# Fitting a nanobody to the helical face of a Shewanella antitoxin

How does a protein loop grip a surface that mixes aromatic rings with charged side chains and exposed backbone? Rings favor nonpolar company, while polar groups need partners to replace the water they lose. That is the problem posed by this largely helical site on a Shewanella protein containing an antitoxin Xre/MbcA/ParS-like toxin-binding domain.

Target sequence: MSTAHTNYQELKNALKCFFSVEEQMYLIPILLSWAGNAEKAMFWFNHQKIPAFGGQTAKLVCENGNQTLFMEYIHSAELGGYA

Starting nanobody (VHH): QVQLQESGGGLVQAGGSLTLSCAVSGLTFSRLSMGWFRQAPGKEREFVAAINPIDDSTYYTDSVKGRFTISRDNAKNTVFLQMNSLKPEDTAVYYCAATYAKHELFLYNPYFYDYWGQGTQVTVSS

Here is the predicted structure of the unmutated complex.
């Protein structure tokens, strides 16, 4: 049975190589709420091209060392600043 | 059992109006984001409009802004698409879709919708 704990842990496992624990505590609940579950949040992170980053996925942005820019993007999107 | 059932499609002359409805059963409608997508022959399914369940914020593809309005009635478990000033390029099968995703970043991509209606044909003649 997929639960809130299972969803959180799945997303944490995917994100922990890119983000500190403090960043994860901010990011994971937001992505789960926005996407509805971990599977969709992970698909978005891994595969959705983001126009604000020139068509890069969130994963690629982070692999290139730009986690700070990604966190700023998420923060702005939380405030309603990006499409 | 989950069911999304579109209605209100048909043939209309350019400049005319139609209202599409989509009745939802088998889900807690007030928790859903609802979307309308359309697919013309030989084209990919494209996003038209969405409405989230939190504050009823609405989102539209650029080509329909100012002409189409999405709305919802939680008492009737129904989402609507009011289509005004219709153009021949609006001709398509229109699909309603539902998702628990809430944020705009997820609502424009059909991948994030779990439940789909059968579609209703809208044909706009010159």
């Amino acid at each position: 049975m997929s639960t809130a704990h299972t969803n959180y842990q799945e997303l944490k496992n995917a994100l922990k190589c890119f983000f500190s624990v403090e960043e994860q505590m901010y990011l994971i609940p937001i992505l789960l709420s926005w996407a509805g579950n971990a599977e969709k949040a992970m698909f978005w992170f891994n595969h959705q091209k983001i126009p604000a980053f020139g068509g890069q996925t969130a994963k690629l942005v982070c692999e290139n060392g730009n986690q700070t820019l990604f966190m700023e993007y998420i923060h702005s999107a939380e405030l309603g600043g990006y499409a | 059992q989950v069911q999304l059932q579109e209605s209100g499609g048909g043939l209309v002359q350019a400049g005319g109006s139609l209202t599409l409805s989509c009745a939802v059963s088998g889900l807690t409608f007030s928790r859903l984001s609802m979307g309308w997508f359309r697919q013309a022959p030989g084209k990919e399914r494209e996003f038209v409009a969405a409405i989230n369940p939190i504050d009823d914020s609405t989102y539209y593809t650029d080509s329909v802004k100012g002409r189409f309005t999405i709305s919802r009635d939680n008492a009737k478990n129904t989402v609507f698409l009011q289509m005004n000033s219709l153009k021949p390029e609006d001709t398509a099968v229109y699909y309603c879709a539902a998702t628990y995703a809430k944020h705009e970043l997820f609502l424009y991509n059909p991948y994030f919708y779990d439940y789909w209606g059968q579609g209703t044909q809208v044909t706009v003649s010159s």

All structures and outcomes here come from computer prediction, with no laboratory assay behind them. Numbering runs sequentially along each chain and follows no antibody convention. Every replacement is made in the binder, and each variant is compared with the parent sequence, meaning the best design so far.

## CDR3 at the target's W34, and the CDR2 loop

Q: In CDR3, L105 rests against the target's W34 and Y73. If the parent sequence acquires L105R, which way does predicted binding move?

A: Sharply downward, and the model can no longer place the binder with confidence. Leucine probably suits these rings because it is compact and nonpolar, whereas arginine brings a long side chain and a charge that is costly to bury.

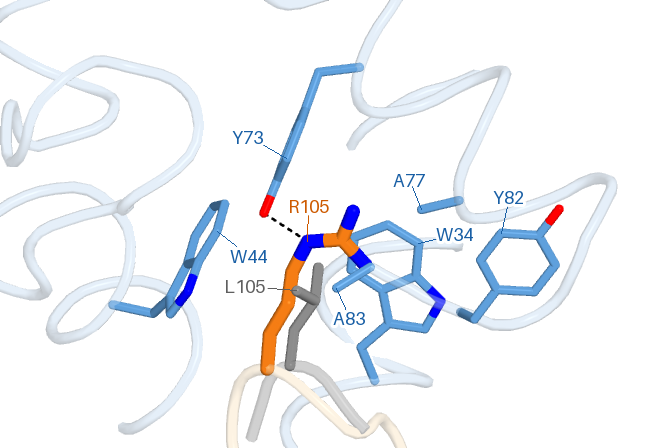
L105R near the target's W34, W44 and Y73, with the old side chain in gray, the new one in orange and target residues in blue. Each close-up shows one of several predicted models, with close polar atoms joined by dashes; the text goes by what most predictions agree on, which may be fewer bonds.

Q: P53, in CDR2, has no lasting contact with the target. For the P53V variant, what is the direction of any change?

A: Upward: predicted binding improves, and P53V joins the parent sequence. Valine makes no lasting contact either, and the backbone hydrogen bond between the binder's H103 and the target's W34 drops out. The contacts do not explain the gain.

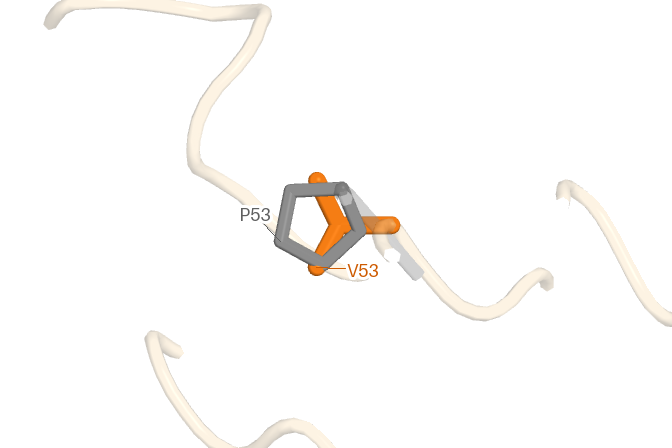
P53V, with no target residue close enough to be drawn.

## The aromatic patch at the target's F43 and W44

Q: Y108 has no steady target contact, while F112 lies against the target's K40, F43 and W44 and hydrogen-bonds to K40 through its backbone. How does Y108F+F112R fare against the parent sequence?

A: It fares far worse in the prediction, with no reliable binding arrangement. The loss of the well-packed ring at 112 is the natural suspect, though this pair alone cannot assign blame.

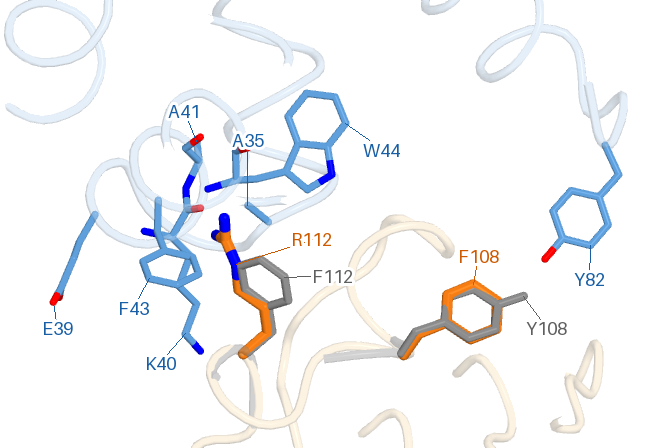
Y108F+F112R laid onto the earlier design's pose, with the target's K40, F43, W44 and Y82.

Q: If F112R were the only difference, replacing that same ring beside the target's K40, F43 and W44, would binding stay the same?

A: No, it is predicted to fall steeply, again without a dependable pose. F112R is therefore damaging enough by itself, and Y108F remains unjudged. Arginine likely fits the aromatic patch poorly and sets a positive charge beside the target's lysine.

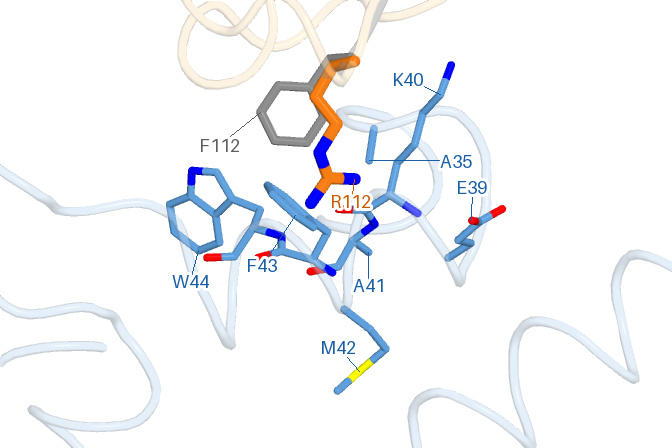
F112R laid onto the earlier design's pose, with the target's K40, F43 and W44.

Q: F106 nestles against the target's W34, A35 and W44, and Y111 leans on its F43. Suppose the parent sequence takes on F106V+Y111E: where does binding go?

A: Most likely far downward, and the modelled placement becomes uncertain. Valine may be too short to span the tryptophans, and glutamate puts a charge against a nonpolar ring. Either replacement, or both, could be responsible.

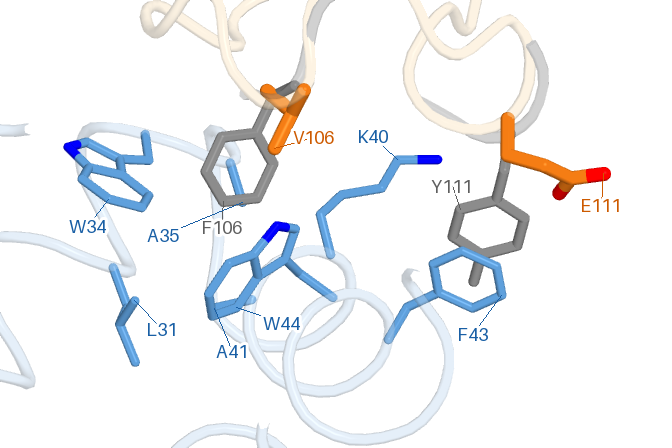
F106V+Y111E, with the target's W34, A35, F43 and W44.

## CDR3 along the target's W34, A35 and F43

Q: H103 touches the target's W34 and A77 and hydrogen-bonds to the A77 backbone. In which direction, if any, does H103F shift binding?

A: Downward: predicted binding deteriorates greatly, and no trustworthy pose emerges. Phenylalanine keeps a flat ring, but that ring is larger and cannot donate a hydrogen bond. The position seems to need histidine's polar nitrogen, its smaller size, or both.

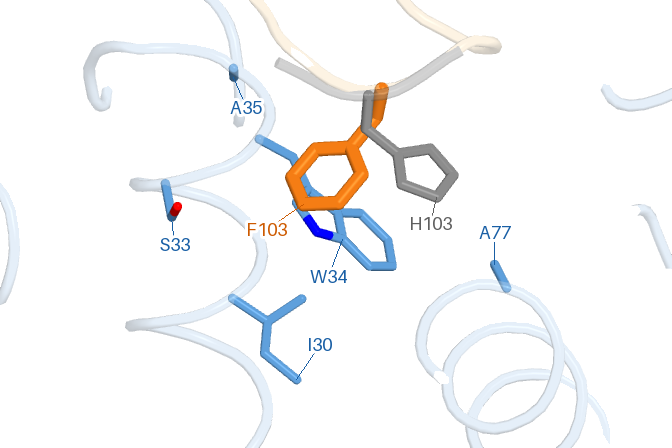
H103F laid onto the earlier design's pose, with the target's S33, W34 and A77.

Q: Y111 sits against the target's F43. How does the Y111W variant compare with the parent sequence?

A: It fares about equally in the prediction and is not carried forward. Tryptophan keeps the F43 contact and also reaches the target's E39 and K40. There is evidently room for a bigger ring, but covering these flexible, charged side chains appears to add little.

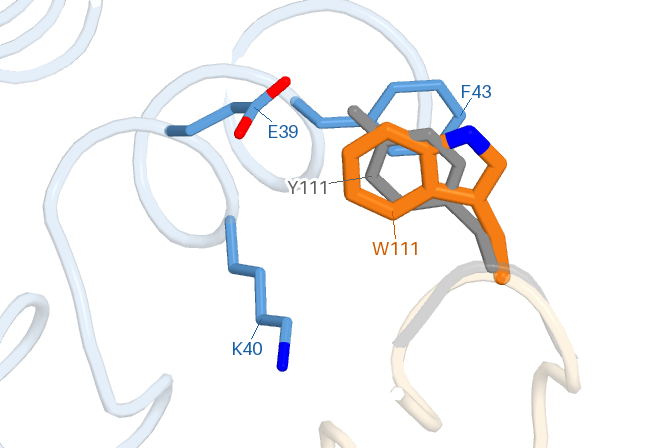
Y111W, with the target's E39, K40 and F43.

Q: L105 meets the target's W34 and Y73, and Y111 meets its F43. Would binding hold steady with L105V+Y111H?

A: No, the model expects a large decrease and cannot settle on a pose. Valine is nonpolar but has less reach than leucine, and histidine is smaller and more polar than tyrosine. Both may loosen the packing, and their effects cannot be separated here.

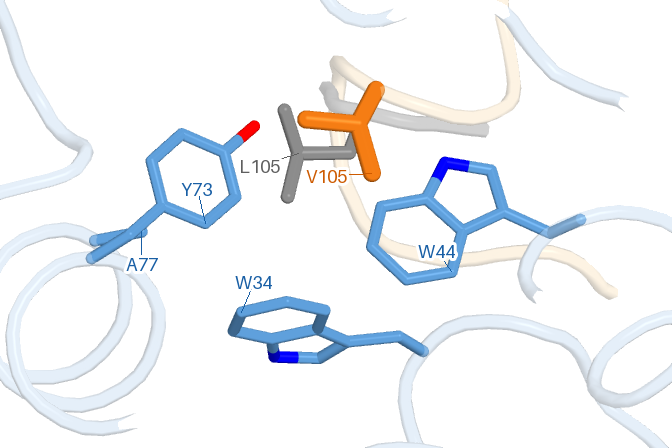
The L105V replacement, with the target's W34, W44, Y73 and A77.

Q: A101 only grazes the target's W34 and A35. If the parent sequence acquires A101S, which way does binding move?

A: Probably nowhere; the prediction stays about flat, and the parent sequence is unchanged. Serine rests against the target's A35 and hydrogen-bonds to its backbone, while the binder's L105 gains contact with the target's W44. The new bond may only repay the cost of taking a hydroxyl out of water.

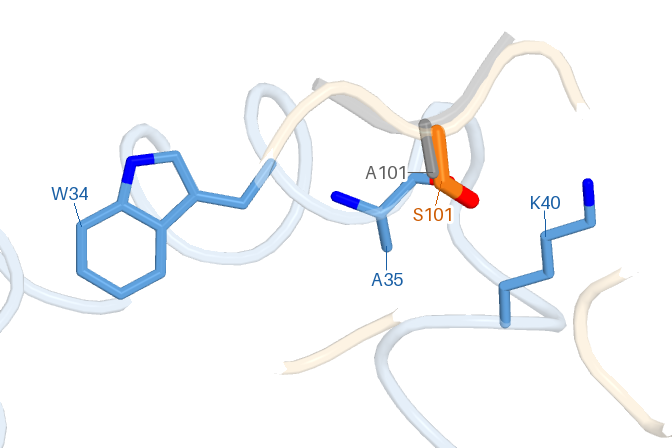
A101S, with the target's W34, A35 and K40.

Q: H103 lies against the target's W34 and A77, bonding to the latter's backbone, and Y111 covers its F43. What change does H103E+Y111D bring?

A: Predicted binding deteriorates severely, leaving no credible pose. Each replacement trades a ring for an acid. Charged glutamate cannot donate a hydrogen bond to a backbone carbonyl, and aspartate offers F43 little nonpolar surface, so either could contribute.

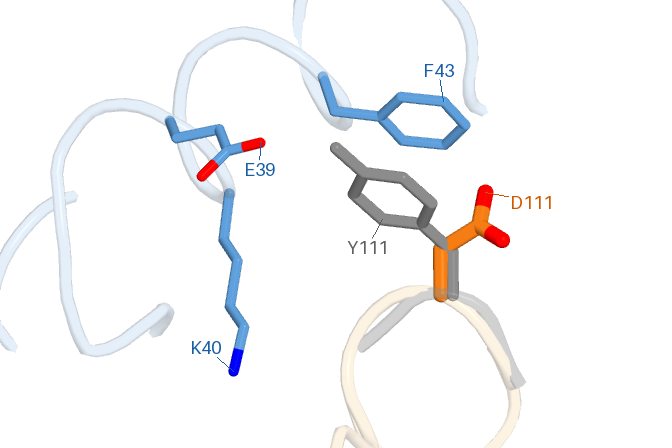
The Y111D replacement laid onto the earlier design's pose, with the target's E39, K40 and F43.

Q: A101 brushes the target's W34 and A35, while F106 fits against both and against its W44. How does A101Y+F106D fare?

A: It is predicted to fare far worse, and its position on the target is unresolved. Tyrosine may crowd a spot that accepts alanine or serine, and aspartate places a charge among tryptophans. The blame cannot be divided between them.

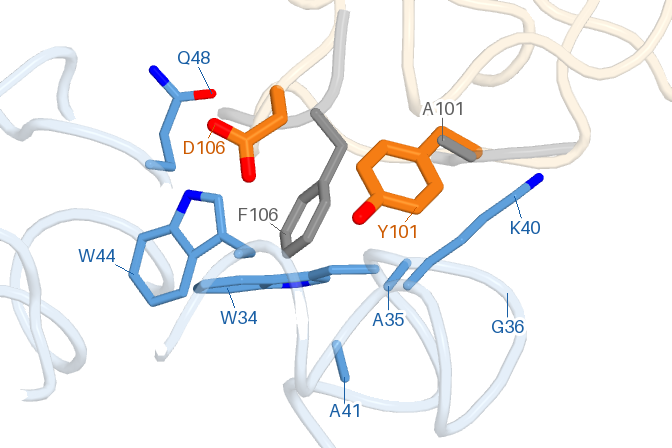
A101Y+F106D laid onto the earlier design's pose, with the target's W34, A35, G36 and W44.

Q: If Y111D were the only difference, replacing the tyrosine that rests on the target's F43, would binding remain the same?

A: No, the computed binding drops a long way. Aspartate still touches F43, but the binder's F112 loses its backbone hydrogen bond to the target's K40. A short acid probably covers F43 poorly and may be repelled by the target's nearby E39. This replacement alone could account for the earlier decline of H103E+Y111D.

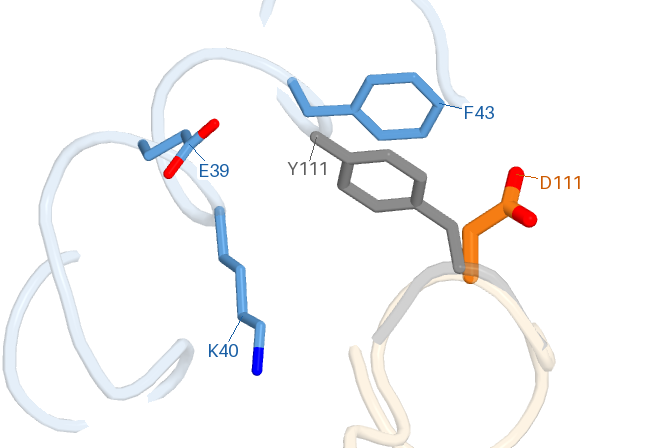
Y111D, with the target's E39, K40 and F43.

## The target's K40 and the rim of the site

Q: Y59, in CDR2, makes no steady target contact, and D114 forms a salt bridge with the target's K40. Which way does Y59F+D114E move binding?

A: Downward, most likely, by a clear but not drastic margin. F59 makes no steady contact either. E114 keeps the salt bridge and lies against K40, which the binder's Y111 now touches too. The longer acid may hold the lysine less favorably, but the contacts give no clear cause, and Y59F could matter.

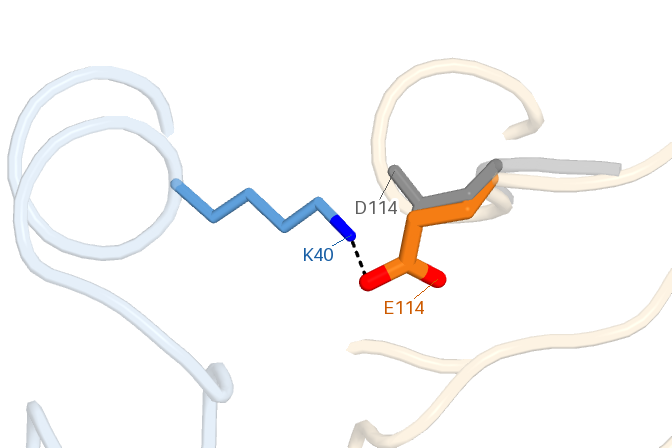
The D114E replacement, with the target's K40.

Q: A101 lightly touches the target's W34 and A35, and E104 has no lasting partner. For A101S+E104P, what is the direction of any change?

A: Upward: predicted binding improves, and both replacements enter the parent sequence. S101 again contacts the target's A35 and bonds to its backbone, P104 settles against the target's Y82, and the binder's T99 gains a hydrogen bond to the target's K40.

Since A101S alone makes little difference, the gain points to E104P, perhaps in cooperation with the serine. Proline offers a nonpolar ring to Y82 and may also stiffen the loop in a useful shape.

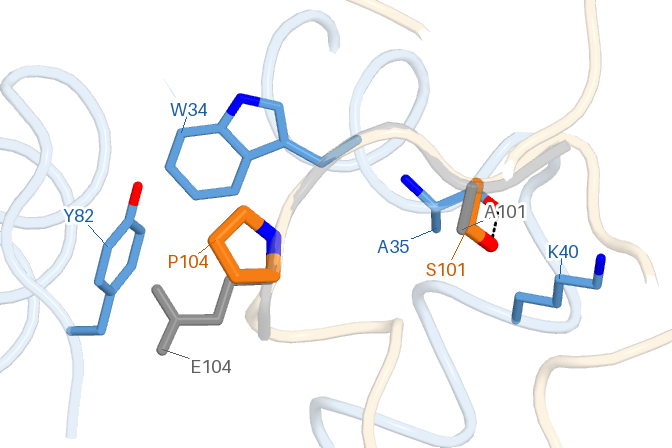
A101S+E104P, with the target's W34, A35, K40 and Y82.

Q: S101 now hydrogen-bonds to the target's A35 backbone, and H103 touches its W34 and A77 while bonding to the A77 backbone. How does S101N+H103V fare?

A: It fares far worse in the model, which finds no convincing pose. Asparagine may be too bulky at 101, and valine has neither histidine's ring nor its hydrogen-bonding nitrogen. This agrees with the H103F result, although neither replacement is isolated.

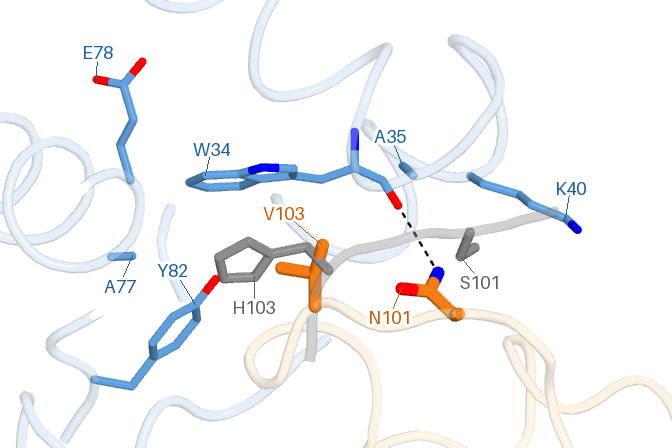
S101N+H103V, with the target's W34, A35 and A77.

Q: F112 contacts the target's K40, F43 and W44, with a backbone hydrogen bond to K40, and D114 pairs with that lysine's charge. Would F112Y+D114T leave binding unchanged?

A: No, a large decrease is predicted. Y112 keeps the old contacts and adds packing and a hydrogen bond with the target's Q48, while T114 holds K40 by a hydrogen bond in place of the salt bridge. Losing the charge pair is a plausible cause, but the added hydroxyl at 112 could also strain the fit.

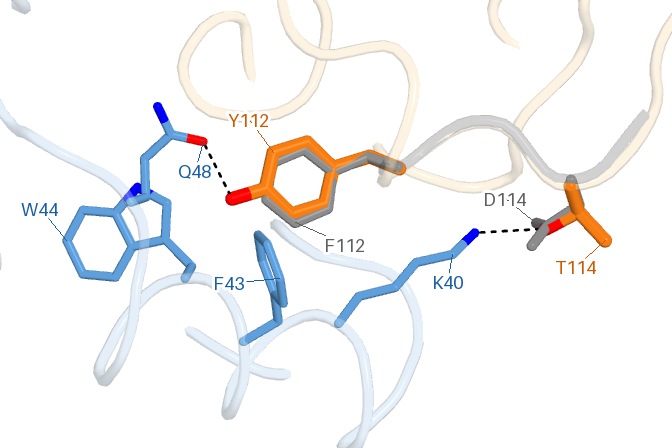
F112Y+D114T, with the target's K40, F43, W44 and Q48.

Q: N52, in CDR2, has no steady target contact, and Y111 rests on the target's F43 and now also hydrogen-bonds to its E39. If the parent sequence acquires N52S+Y111I, which way does binding move?

A: Upward, according to the prediction, and both replacements are kept. S52 has no steady contact, and I111 retains F43 while giving up the bond to E39. Nonpolar cover for F43 apparently needs no aromatic ring, but the gain could come from either replacement.

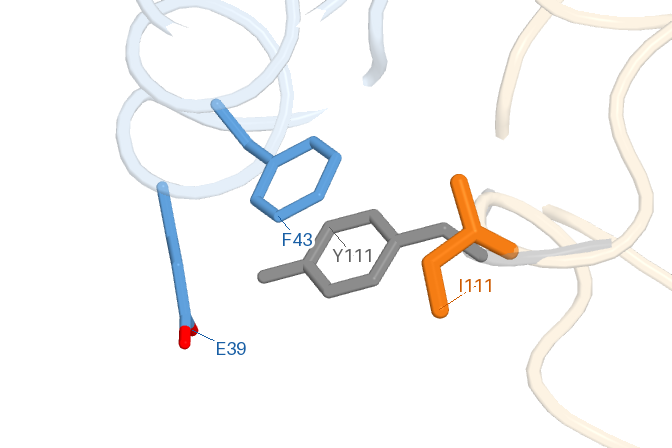
The Y111I replacement, with the target's E39 and F43.

## What this target wants from a binder

The best design carries N52S+P53V+A101S+E104P+Y111I. It is predicted to bind far better than the starting nanobody, with a confidently modelled interface.

Its sequence: QVQLQESGGGLVQAGGSLTLSCAVSGLTFSRLSMGWFRQAPGKEREFVAAISVIDDSTYYTDSVKGRFTISRDNAKNTVFLQMNSLKPEDTAVYYCAATYSKHPLFLYNPIFYDYWGQGTQVTVSS

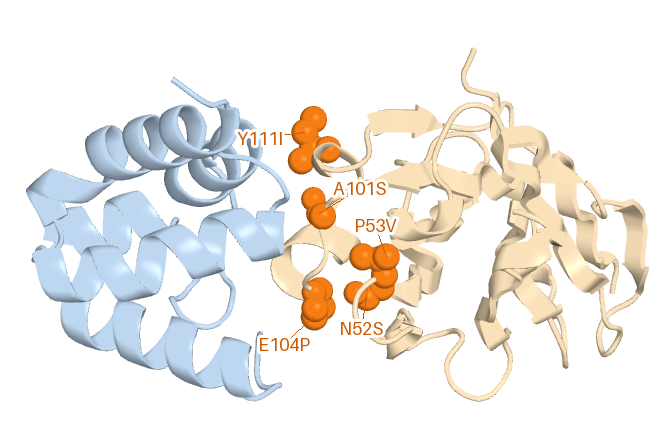
The whole final complex, with the target in pale blue, the binder in pale orange and side chains that differ from the start as orange spheres.

The predictions favor a CDR3 that covers the target's aromatic rings with nonpolar side chains. The binder's L105 meets W34, Y73 and Y82, its F106 spans W34, A35, A41 and W44, and its F112 lies against K40, F43 and W44. At 111, isoleucine, tyrosine and tryptophan all serve against the target's F43. Proline is favored at 104, where it joins the binder's Y59 and Y108 around the target's Y82.

Polar contacts frame this core. The backbones of the binder's K102 and H103 bond to the target's W34, and the histidine also bonds to the A77 backbone. Position 101 accepts a small residue, alanine or serine, beside the target's A35. The target's K40 is held by the binder's D114 salt bridge and by hydrogen bonds from T99 and the F112 backbone, while the binder's N109 bonds to the target's Q48. The favored CDR2 has S52 and V53, for reasons the contacts leave open.

The clearest things to avoid are arginine at 105 or 112, aspartate at 111 and phenylalanine at 103. The predictions also caution against shrinking 105 or 106, enlarging 101 or replacing D114, though that evidence comes only from paired replacements. Extra contacts alone do not guarantee better predicted binding.